A helical methionine sits among leucine, valine and isoleucine side chains at this site on a DNA-binding helix-turn-helix protein from Mobiluncus curtisii. The binder is an antibody Fv, numbered sequentially along each chain. Every structure and outcome here comes from computation, and nothing has been measured.

Target: MDMEIVETPVDTPEKFGQLIRMRRVIFDYTQENLAEKAGVSRMAIKRLEAGNPNVRLDTALKAAQAVGVPLPTILEGNPK

Starting Fv: VH: EVKLQESGPSLVKPSQTLSLTCSVTGDPEEIDEVSWIRQFPGNRLEYMGFVNEGGSTGYNPSLKSRISITRDTSKNQYYLDLNSVTTEDTAVYYCANLDDSYWGQGTTVTVSS VL: DIELTQSPATLSVTPGNSVSISCRASQSLNDGFLPPKLFWYQQKSHESPRLLIKYTSYLHSGIPSRFSGSGSGTDFTLSINSVETEDLAVYFCQQQKGLPTTFGGGTKLEIK

The predicted pose of the binder on its target:
Amino acid sequence: MDMEIVETPVDTPEKFGQLIRMRRVIFDYTQENLAEKAGVSRMAIKRLEAGNPNVRLDTALKAAQAVGVPLPTILEGNPK
Amino acid sequence: EVKLQESGPSLVKPSQTLSLTCSVTGDPEEIDEVSWIRQFPGNRLEYMGFVNEGGSTGYNPSLKSRISITRDTSKNQYYLDLNSVTTEDTAVYYCANLDDSYWGQGTTVTVSS
Amino acid sequence: DIELTQSPATLSVTPGNSVSISCRASQSLNDGFLPPKLFWYQQKSHESPRLLIKYTSYLHSGIPSRFSGSGSGTDFTLSINSVETEDLAVYFCQQQKGLPTTFGGGTKLEIK
Repeated sequence: MDMEIVETPVDTPEKFGQLIRMRRVIFDYTQENLAEKAGVSRMAIKRLEAGNPNVRLDTALKAAQAVGVPLPTILEGNPK
Repeated sequence: EVKLQESGPSLVKPSQTLSLTCSVTGDPEEIDEVSWIRQFPGNRLEYMGFVNEGGSTGYNPSLKSRISITRDTSKNQYYLDLNSVTTEDTAVYYCANLDDSYWGQGTTVTVSS
Repeated sequence: DIELTQSPATLSVTPGNSVSISCRASQSLNDGFLPPKLFWYQQKSHESPRLLIKYTSYLHSGIPSRFSGSGSGTDFTLSINSVETEDLAVYFCQQQKGLPTTFGGGTKLEIK
């Protein structure tokens, strides 16, 4: 089996933007479609996909959810 | 829905400037960039360049001294100018948004005296 | 420029049989992170190109599942399982890793 998928940290705005763009294209969404699904402006999606480091975290999280990129979770507990 | 359509002359004489227009209708705000691609007799496709909604351009180096791609946002139109044409510029010219896979129907331009 | 070489230039096939079209890049299209930016288009006579495959192997919406793509590095393949008469067309690969983006020379699929 030829495995091209390697676990690479998505740890820069550029890598994150490329991931979002690739997922959007794979899902056949236009930038406007993704913006509508994410509840943000099309320009916000454009900046995100270009790797702009000043994109709001809110925008990044919403876009990730709209294209099924896993988001970190926090285990809920009752510390005493 | 986005629709792209090319328009312009079908015959241009050598040494003249080829000028084409791409009109975007339907939902023009769905695209942020228009590219021009041409297809020569024999099927070969050549990417020519783009202009984005901010006015930035990128051109194929093979055309860099002869090509200009511009836009008019008030008309949702994008323009291709190719200077100093020869018979080797005879092709079908497309405007397209490659990211979202919208293509015009193409327009045939013949360069002949 | 990243050159894309397609082979064969022409294929002739009986409906129901399967075919493969090769696209070889002059440089690796791997980026070490995402699937290679290698796309496949179908162009029927008197029509503009129609997108088939995105990022090497992802089927575009509305394209029949008999189309598939694979490959990595410099070697990529479009496969058509059980060719139908409507598949008569010229097929192109396109790379979007390097600037300018480039297309393969095309492969003409003829139906017997």

Initially, light Phe33, Leu34, Tyr55 and Tyr58 cover a largely nonpolar stretch that includes target Val10, Leu19, Met22, Val25 and Ile26. Light Lys54, His60 and Ser61 surround target Asp28, while acidic heavy residues pair with target Arg21, Arg24, Arg42 and Lys46. Each mutant is compared with the parent sequence, meaning the best design so far.

Heavy Ile31→Gln/Glu53→Gln with light Leu34→Met is expected to reduce affinity sharply. In the parent, heavy Glu53 forms salt bridges with target Arg42 and Lys46, heavy Ile31 grazes Arg42, and light Leu34 rests on target Gln18, Leu19 and Met22. The mutant cannot be placed reliably, so the lost charge and the more flexible methionine are only suspects.

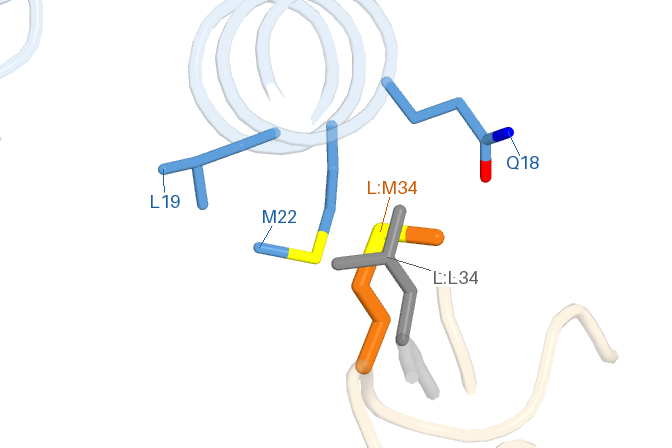
Light Leu34→Met, with the old side chain gray, the new one orange, and target Gln18, Leu19 and Met22 blue. In every panel, a dashed line is a polar contact in that particular model; the description keeps to bonds found in a majority of the models.

With heavy Glu30→Asn and light Leu34→His/Tyr58→Trp, predicted affinity falls steeply. Heavy Glu30 starts beside target Glu32, and light Tyr58 against target Ile26. No dependable complex emerges, but a polar histidine may suit the surface around target Met22 poorly.

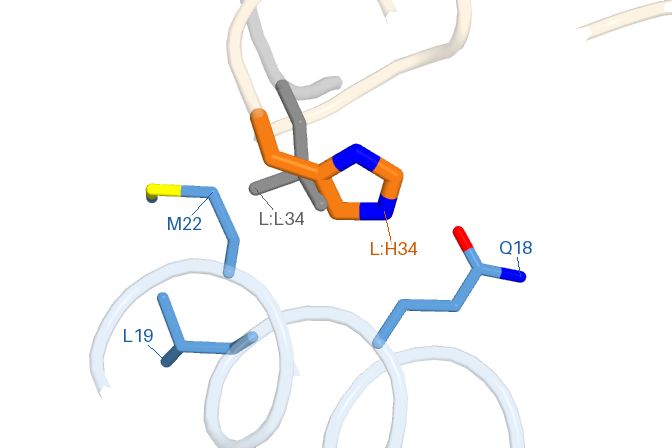
Light Leu34→His overlaid on the parent's pose, near target Gln18, Leu19 and Met22.

Light Lys54→Arg/Tyr55→Arg is far inferior by the score. The framework lysine bonds to the backbone of target Val25 and Ile26 and pairs with Asp28, while the tyrosine covers Met22 and Val25. The new binding mode is uncertain, though charge in place of that ring is a plausible liability.

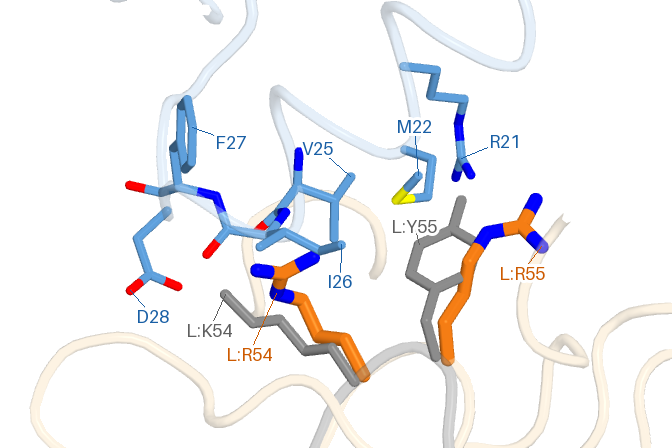
Light Lys54→Arg/Tyr55→Arg on the parent's pose, beside target Met22, Val25, Ile26 and Asp28.

Heavy Asp100→Gly with light Leu34→Ile is expected to help greatly. Glycine gives up the CDR-H3 salt bridge to target Arg24 and the contact with Thr30, while isoleucine keeps leucine's partners. Elsewhere, heavy Asp32 gains a salt bridge to target Arg21 and light Phe33 reaches target Gln18, although light Lys54 loses its bond to target Ile26. A more flexible loop may let the Fv settle differently. Both substitutions enter the parent sequence.

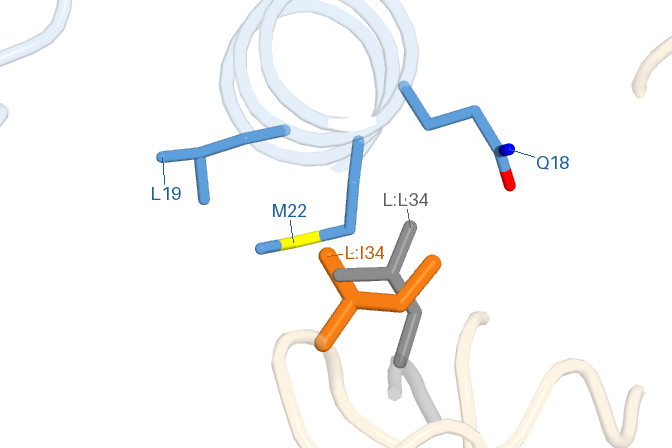
Light Leu34→Ile against target Gln18, Leu19 and Met22.

Combining heavy Asp32→Gly with light Ile34→Val is expected to hurt badly. Glycine forfeits the new salt bridge to target Arg21, and the shorter valine keeps target Gln18 and Met22 but no longer reaches Leu19. Either loss could account for the drop.

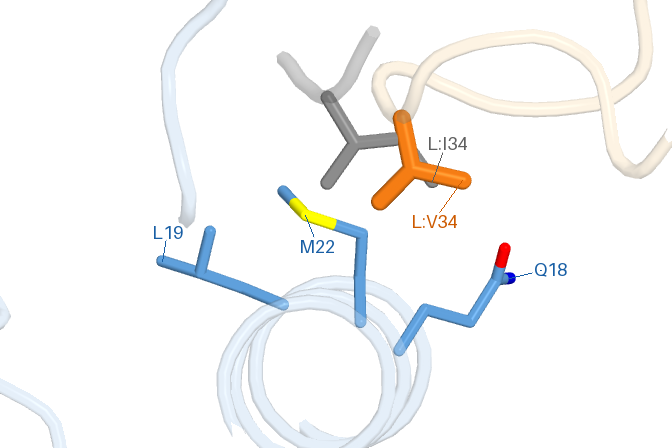
Light Ile34→Val with target Gln18, Leu19 and Met22.

For light Tyr58→Arg/His60→Asn, predicted affinity falls a long way. These CDR-L2 positions supply a ring against target Ile26 and a hydrogen bond to Asp28. Both may be disturbed, but the modelled complex is too uncertain to tell.

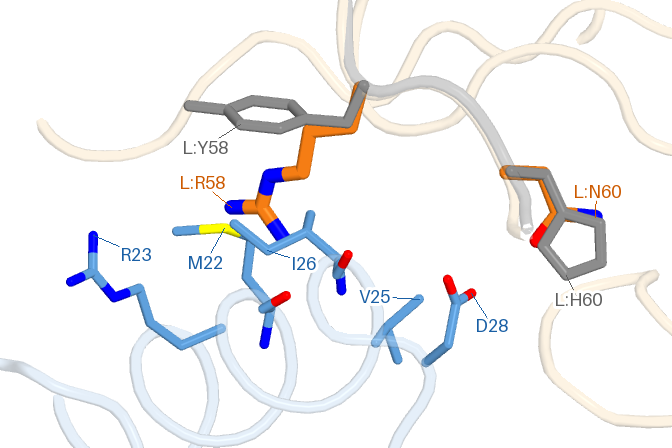
Light Tyr58→Arg/His60→Asn superimposed on the parent's pose, near target Ile26 and Asp28.

Light Gly32→Arg/Lys37→Val is expected to reduce affinity greatly. In the parent's CDR-L1, the glycine bonds backbone to backbone with target Thr8, and the lysine hydrogen-bonds to target Gln18. Valine's side chain cannot make that bond, and arginine may restrict the loop's shape, though no reliable pose confirms this.

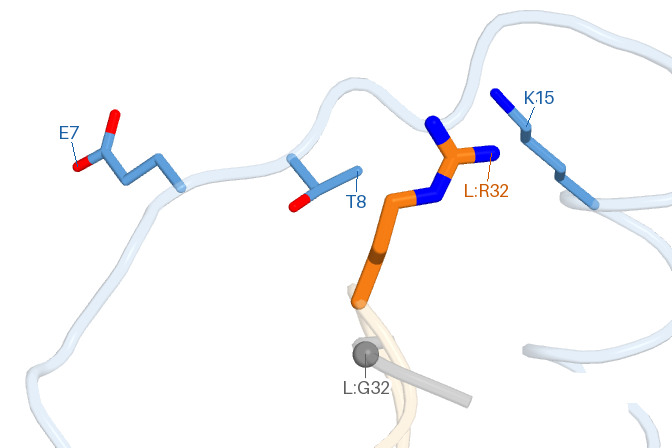
Light Gly32→Arg beside target Glu7, Thr8 and Lys15.

Light Phe33→Trp/Lys54→Tyr/Ser61→Asp proves much inferior by the score. The parent's phenylalanine fits among target Thr8, Val10, Lys15 and Gln18, where tryptophan may be too bulky. The other substitutions remove a positive charge and add a negative one near target Asp28. Repulsion is plausible, but the mutant's placement is unresolved.

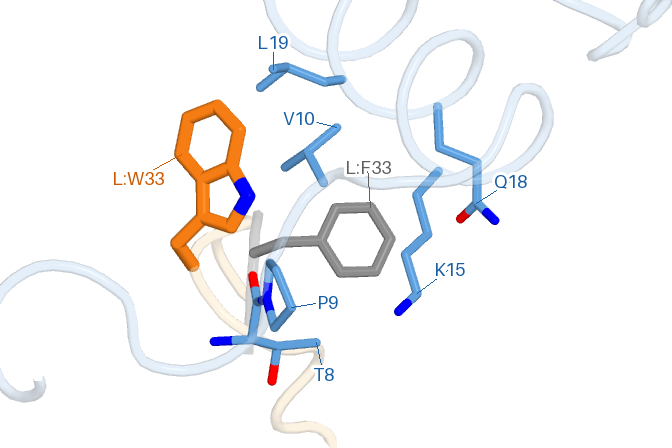
Light Phe33→Trp laid over the parent's pose, among target Thr8, Val10, Lys15 and Gln18.

Heavy Glu29→Ile with light Tyr55→Arg/Tyr58→Ile is expected to hurt severely. Heavy Glu29 bonds to target Arg42 through its backbone, and the light tyrosines together cover target Met22, Val25 and Ile26. Losing both rings may be why no convincing complex forms in the model.

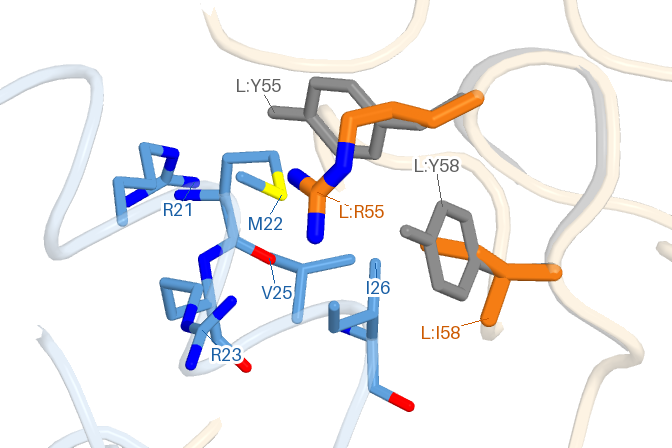
Light Tyr55→Arg/Tyr58→Ile on the parent's pose, facing target Met22, Val25 and Ile26.

With light Phe33→Leu/Tyr58→Glu/Ser61→Met, predicted affinity falls sharply. The substitutions shrink the side chain near target Val10, put an acid by Ile26 and add bulk beside Asp28. Poorer nonpolar coverage is a reasonable guess, although the new contacts cannot be assigned.

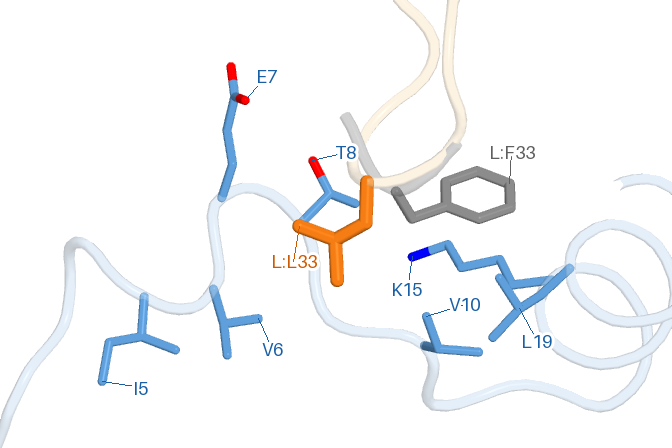
Light Phe33→Leu overlaid on the parent's pose, near target Thr8, Val10, Lys15 and Leu19.

Light Gly32→Arg/Phe33→Trp comes out far inferior by the score. Both substitutions enlarge CDR-L1 where it meets the target loop carrying Thr8 and Val10. Crowding could spoil that close approach, but there is no trustworthy pose to check.

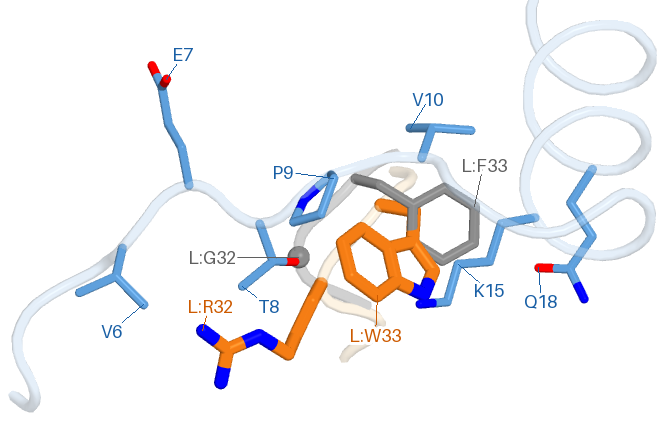
Light Gly32→Arg/Phe33→Trp beside target Thr8, Val10, Lys15 and Gln18.

Heavy Glu30→Asp with light Gly32→Pro/Ile34→Glu is expected to reduce affinity by a wide margin. The aspartate preserves a hydrogen bond to target Thr30, and proline's backbone still bonds to target Thr8, though the backbone-to-backbone pairing is gone. Light Glu34 retains only target Met22, and light Lys37 loses target Gln18. A carboxylate probably fits this nonpolar patch poorly.

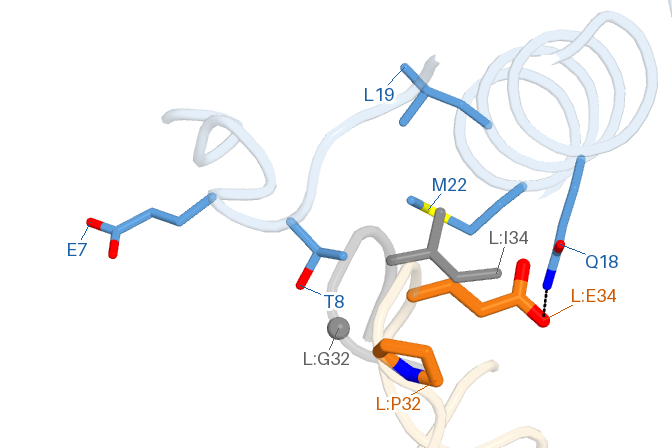
Light Gly32→Pro/Ile34→Glu with target Thr8, Gln18, Leu19 and Met22.

Heavy Glu30→Gln plus light Gly32→His/Ile34→Leu is expected to hurt greatly. Glutamine still touches target Thr30 and histidine touches target Thr8, but neither keeps the old hydrogen bond. Leucine holds target Leu19 and Met22, while both it and light Lys37 lose target Gln18. These small losses may add up.

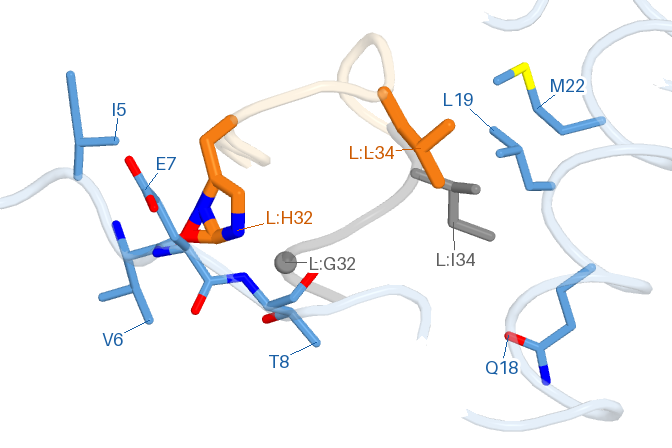
Light Gly32→His/Ile34→Leu near target Thr8, Gln18, Leu19 and Met22.

When heavy Leu98→Met accompanies light Gly32→Lys, predicted affinity falls steeply. Methionine only brushes target Arg21, which the leucine lies against. Lysine keeps a bond to target Thr8, but not the backbone pairing. Light Ile34 and Lys37 also lose target Leu19 and Gln18 respectively, suggesting that CDR-L1 shifts.

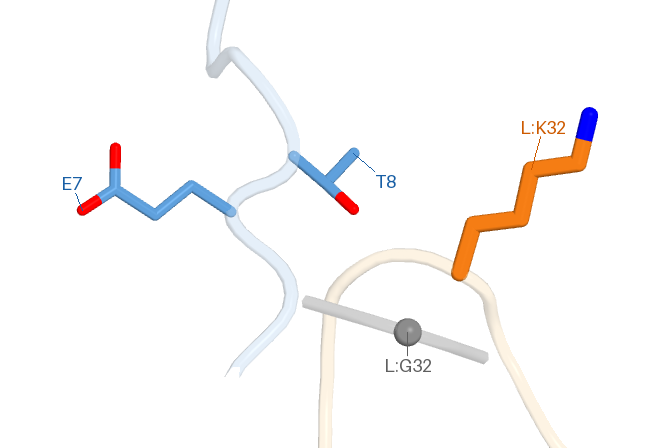
Light Gly32→Lys next to target Glu7 and Thr8.

Heavy Glu30→Asp with light Gly32→Arg/Ser61→Ala is greatly inferior by the score. The original residues bond to target Thr30, Thr8 and Asp28 respectively, and the mutant has no well-defined binding mode. The glycine replacement is a recurring suspect, although it is never tested alone.

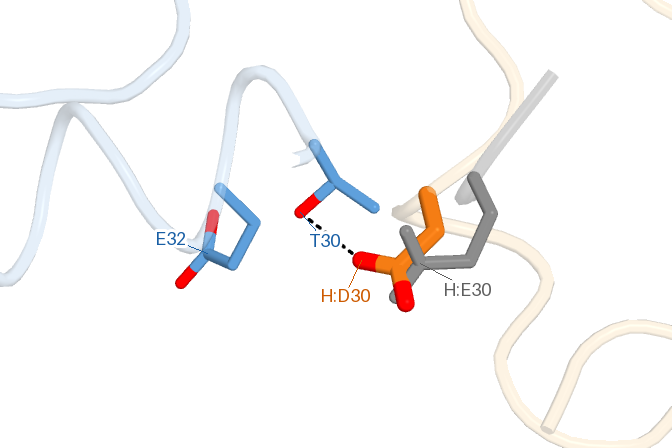
Heavy Glu30→Asp beside target Thr30 and Glu32.

Heavy Glu29→Leu/Ile31→Val with light Tyr55→Leu is expected to reduce affinity sharply. Heavy Ile31 has no consistent target contact, but the other substitutions remove an acid near target Arg42 and a ring spanning Met22, Val25 and Ile26. The pose is uncertain, so this only hints that hydrophobicity alone cannot replace the tyrosine.

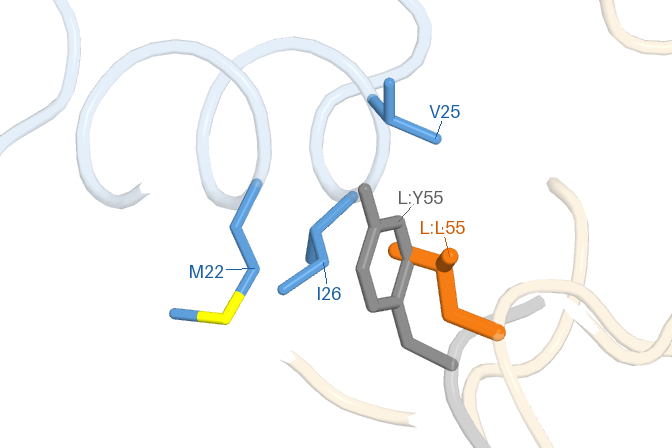
Light Tyr55→Leu facing target Met22, Val25 and Ile26.

Heavy Asp99→Phe with light Ile34→Leu/Ser61→Lys is expected to enhance affinity. In the current parent the aspartate touches target Val25, whereas phenylalanine lies against Arg21 as well, plausibly using the arginine's long stem. Leucine keeps isoleucine's partners. Lysine retains the backbone bond to target Asp28, bringing complementary charge nearby without a salt bridge. Heavy Asp27 and Glu29 gain salt bridges to target Arg42, while light Lys37 loses target Gln18. All three substitutions join the parent sequence.

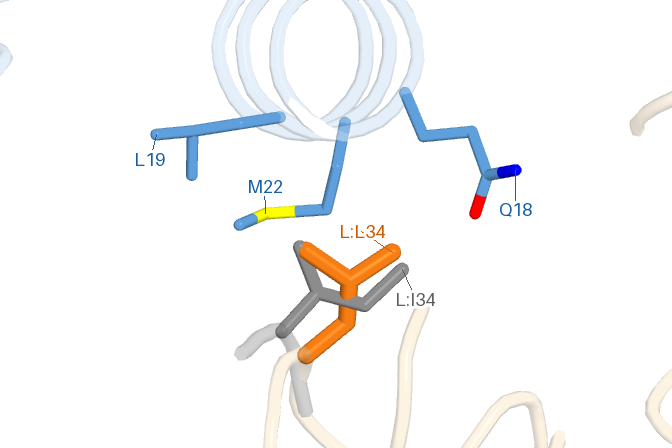
Light Ile34→Leu against target Gln18, Leu19 and Met22.

With light Phe33→Tyr/Leu34→Ile/Tyr55→Arg, predicted affinity falls far below the parent's. No reliable complex is available. Isoleucine is accommodated in an earlier parent, so suspicion rests more on the hydroxyl added near target Val10 and Leu19, or on arginine over target Met22, Val25 and Ile26.

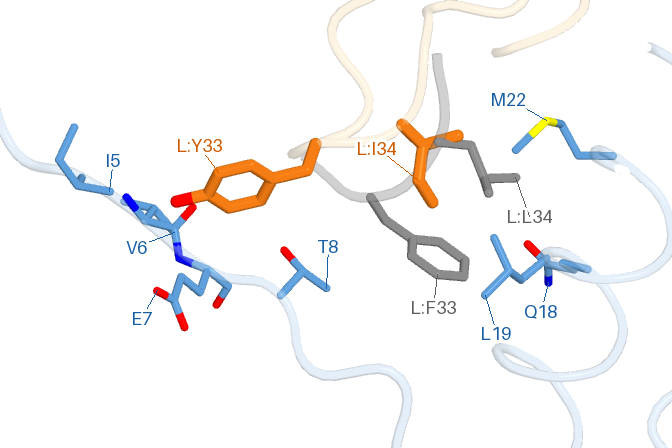
Light Phe33→Tyr/Leu34→Ile on the parent's pose, with target Thr8, Gln18, Leu19 and Met22.

The best design overall carries heavy Asp99→Phe/Asp100→Gly and light Ser61→Lys, with light position 34 back at leucine. It is far superior to the start by the score, and its interface is predicted with confidence.

Final Fv: VH: EVKLQESGPSLVKPSQTLSLTCSVTGDPEEIDEVSWIRQFPGNRLEYMGFVNEGGSTGYNPSLKSRISITRDTSKNQYYLDLNSVTTEDTAVYYCANLFGSYWGQGTTVTVSS VL: DIELTQSPATLSVTPGNSVSISCRASQSLNDGFLPPKLFWYQQKSHESPRLLIKYTSYLHKGIPSRFSGSGSGTDFTLSINSVETEDLAVYFCQQQKGLPTTFGGGTKLEIK

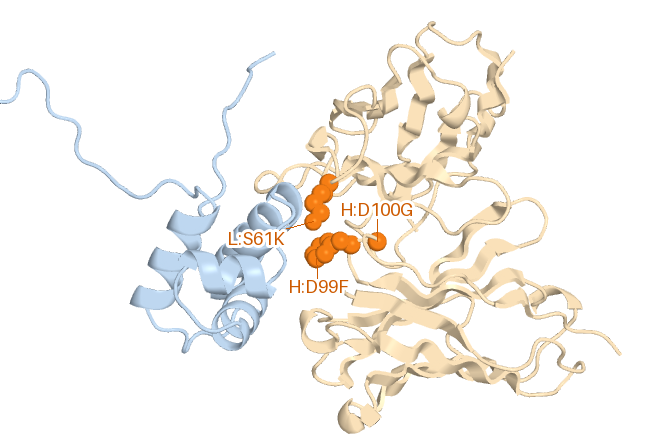
The final complex, with the target pale blue, the binder pale orange and side chains that differ from the start as orange spheres.

Because every mutant combines substitutions, preferences at single positions remain inferences. On the nonpolar face, the predictions favor light Phe33 by target Val10, leucine or isoleucine at light 34 over target Leu19 and Met22, and light Tyr55 and Tyr58 across target Met22, Val25 and Ile26. They also favor keeping light Gly32 next to target Thr8, and placing heavy Phe99, followed by glycine, against target Arg21 and Val25.

Around that face, they favor complementary polar groups: heavy Asp27, Glu29, Glu30, Asp32 and Glu53 for target Arg21, Arg42 and Lys46, and light Lys54, His60 and the backbone of Lys61 for target Asp28. They argue against replacing the light glycine or the contacting aromatic rings, putting short or polar side chains at light 34, removing acids that face the basic patch, and adding negative charge beside target Asp28.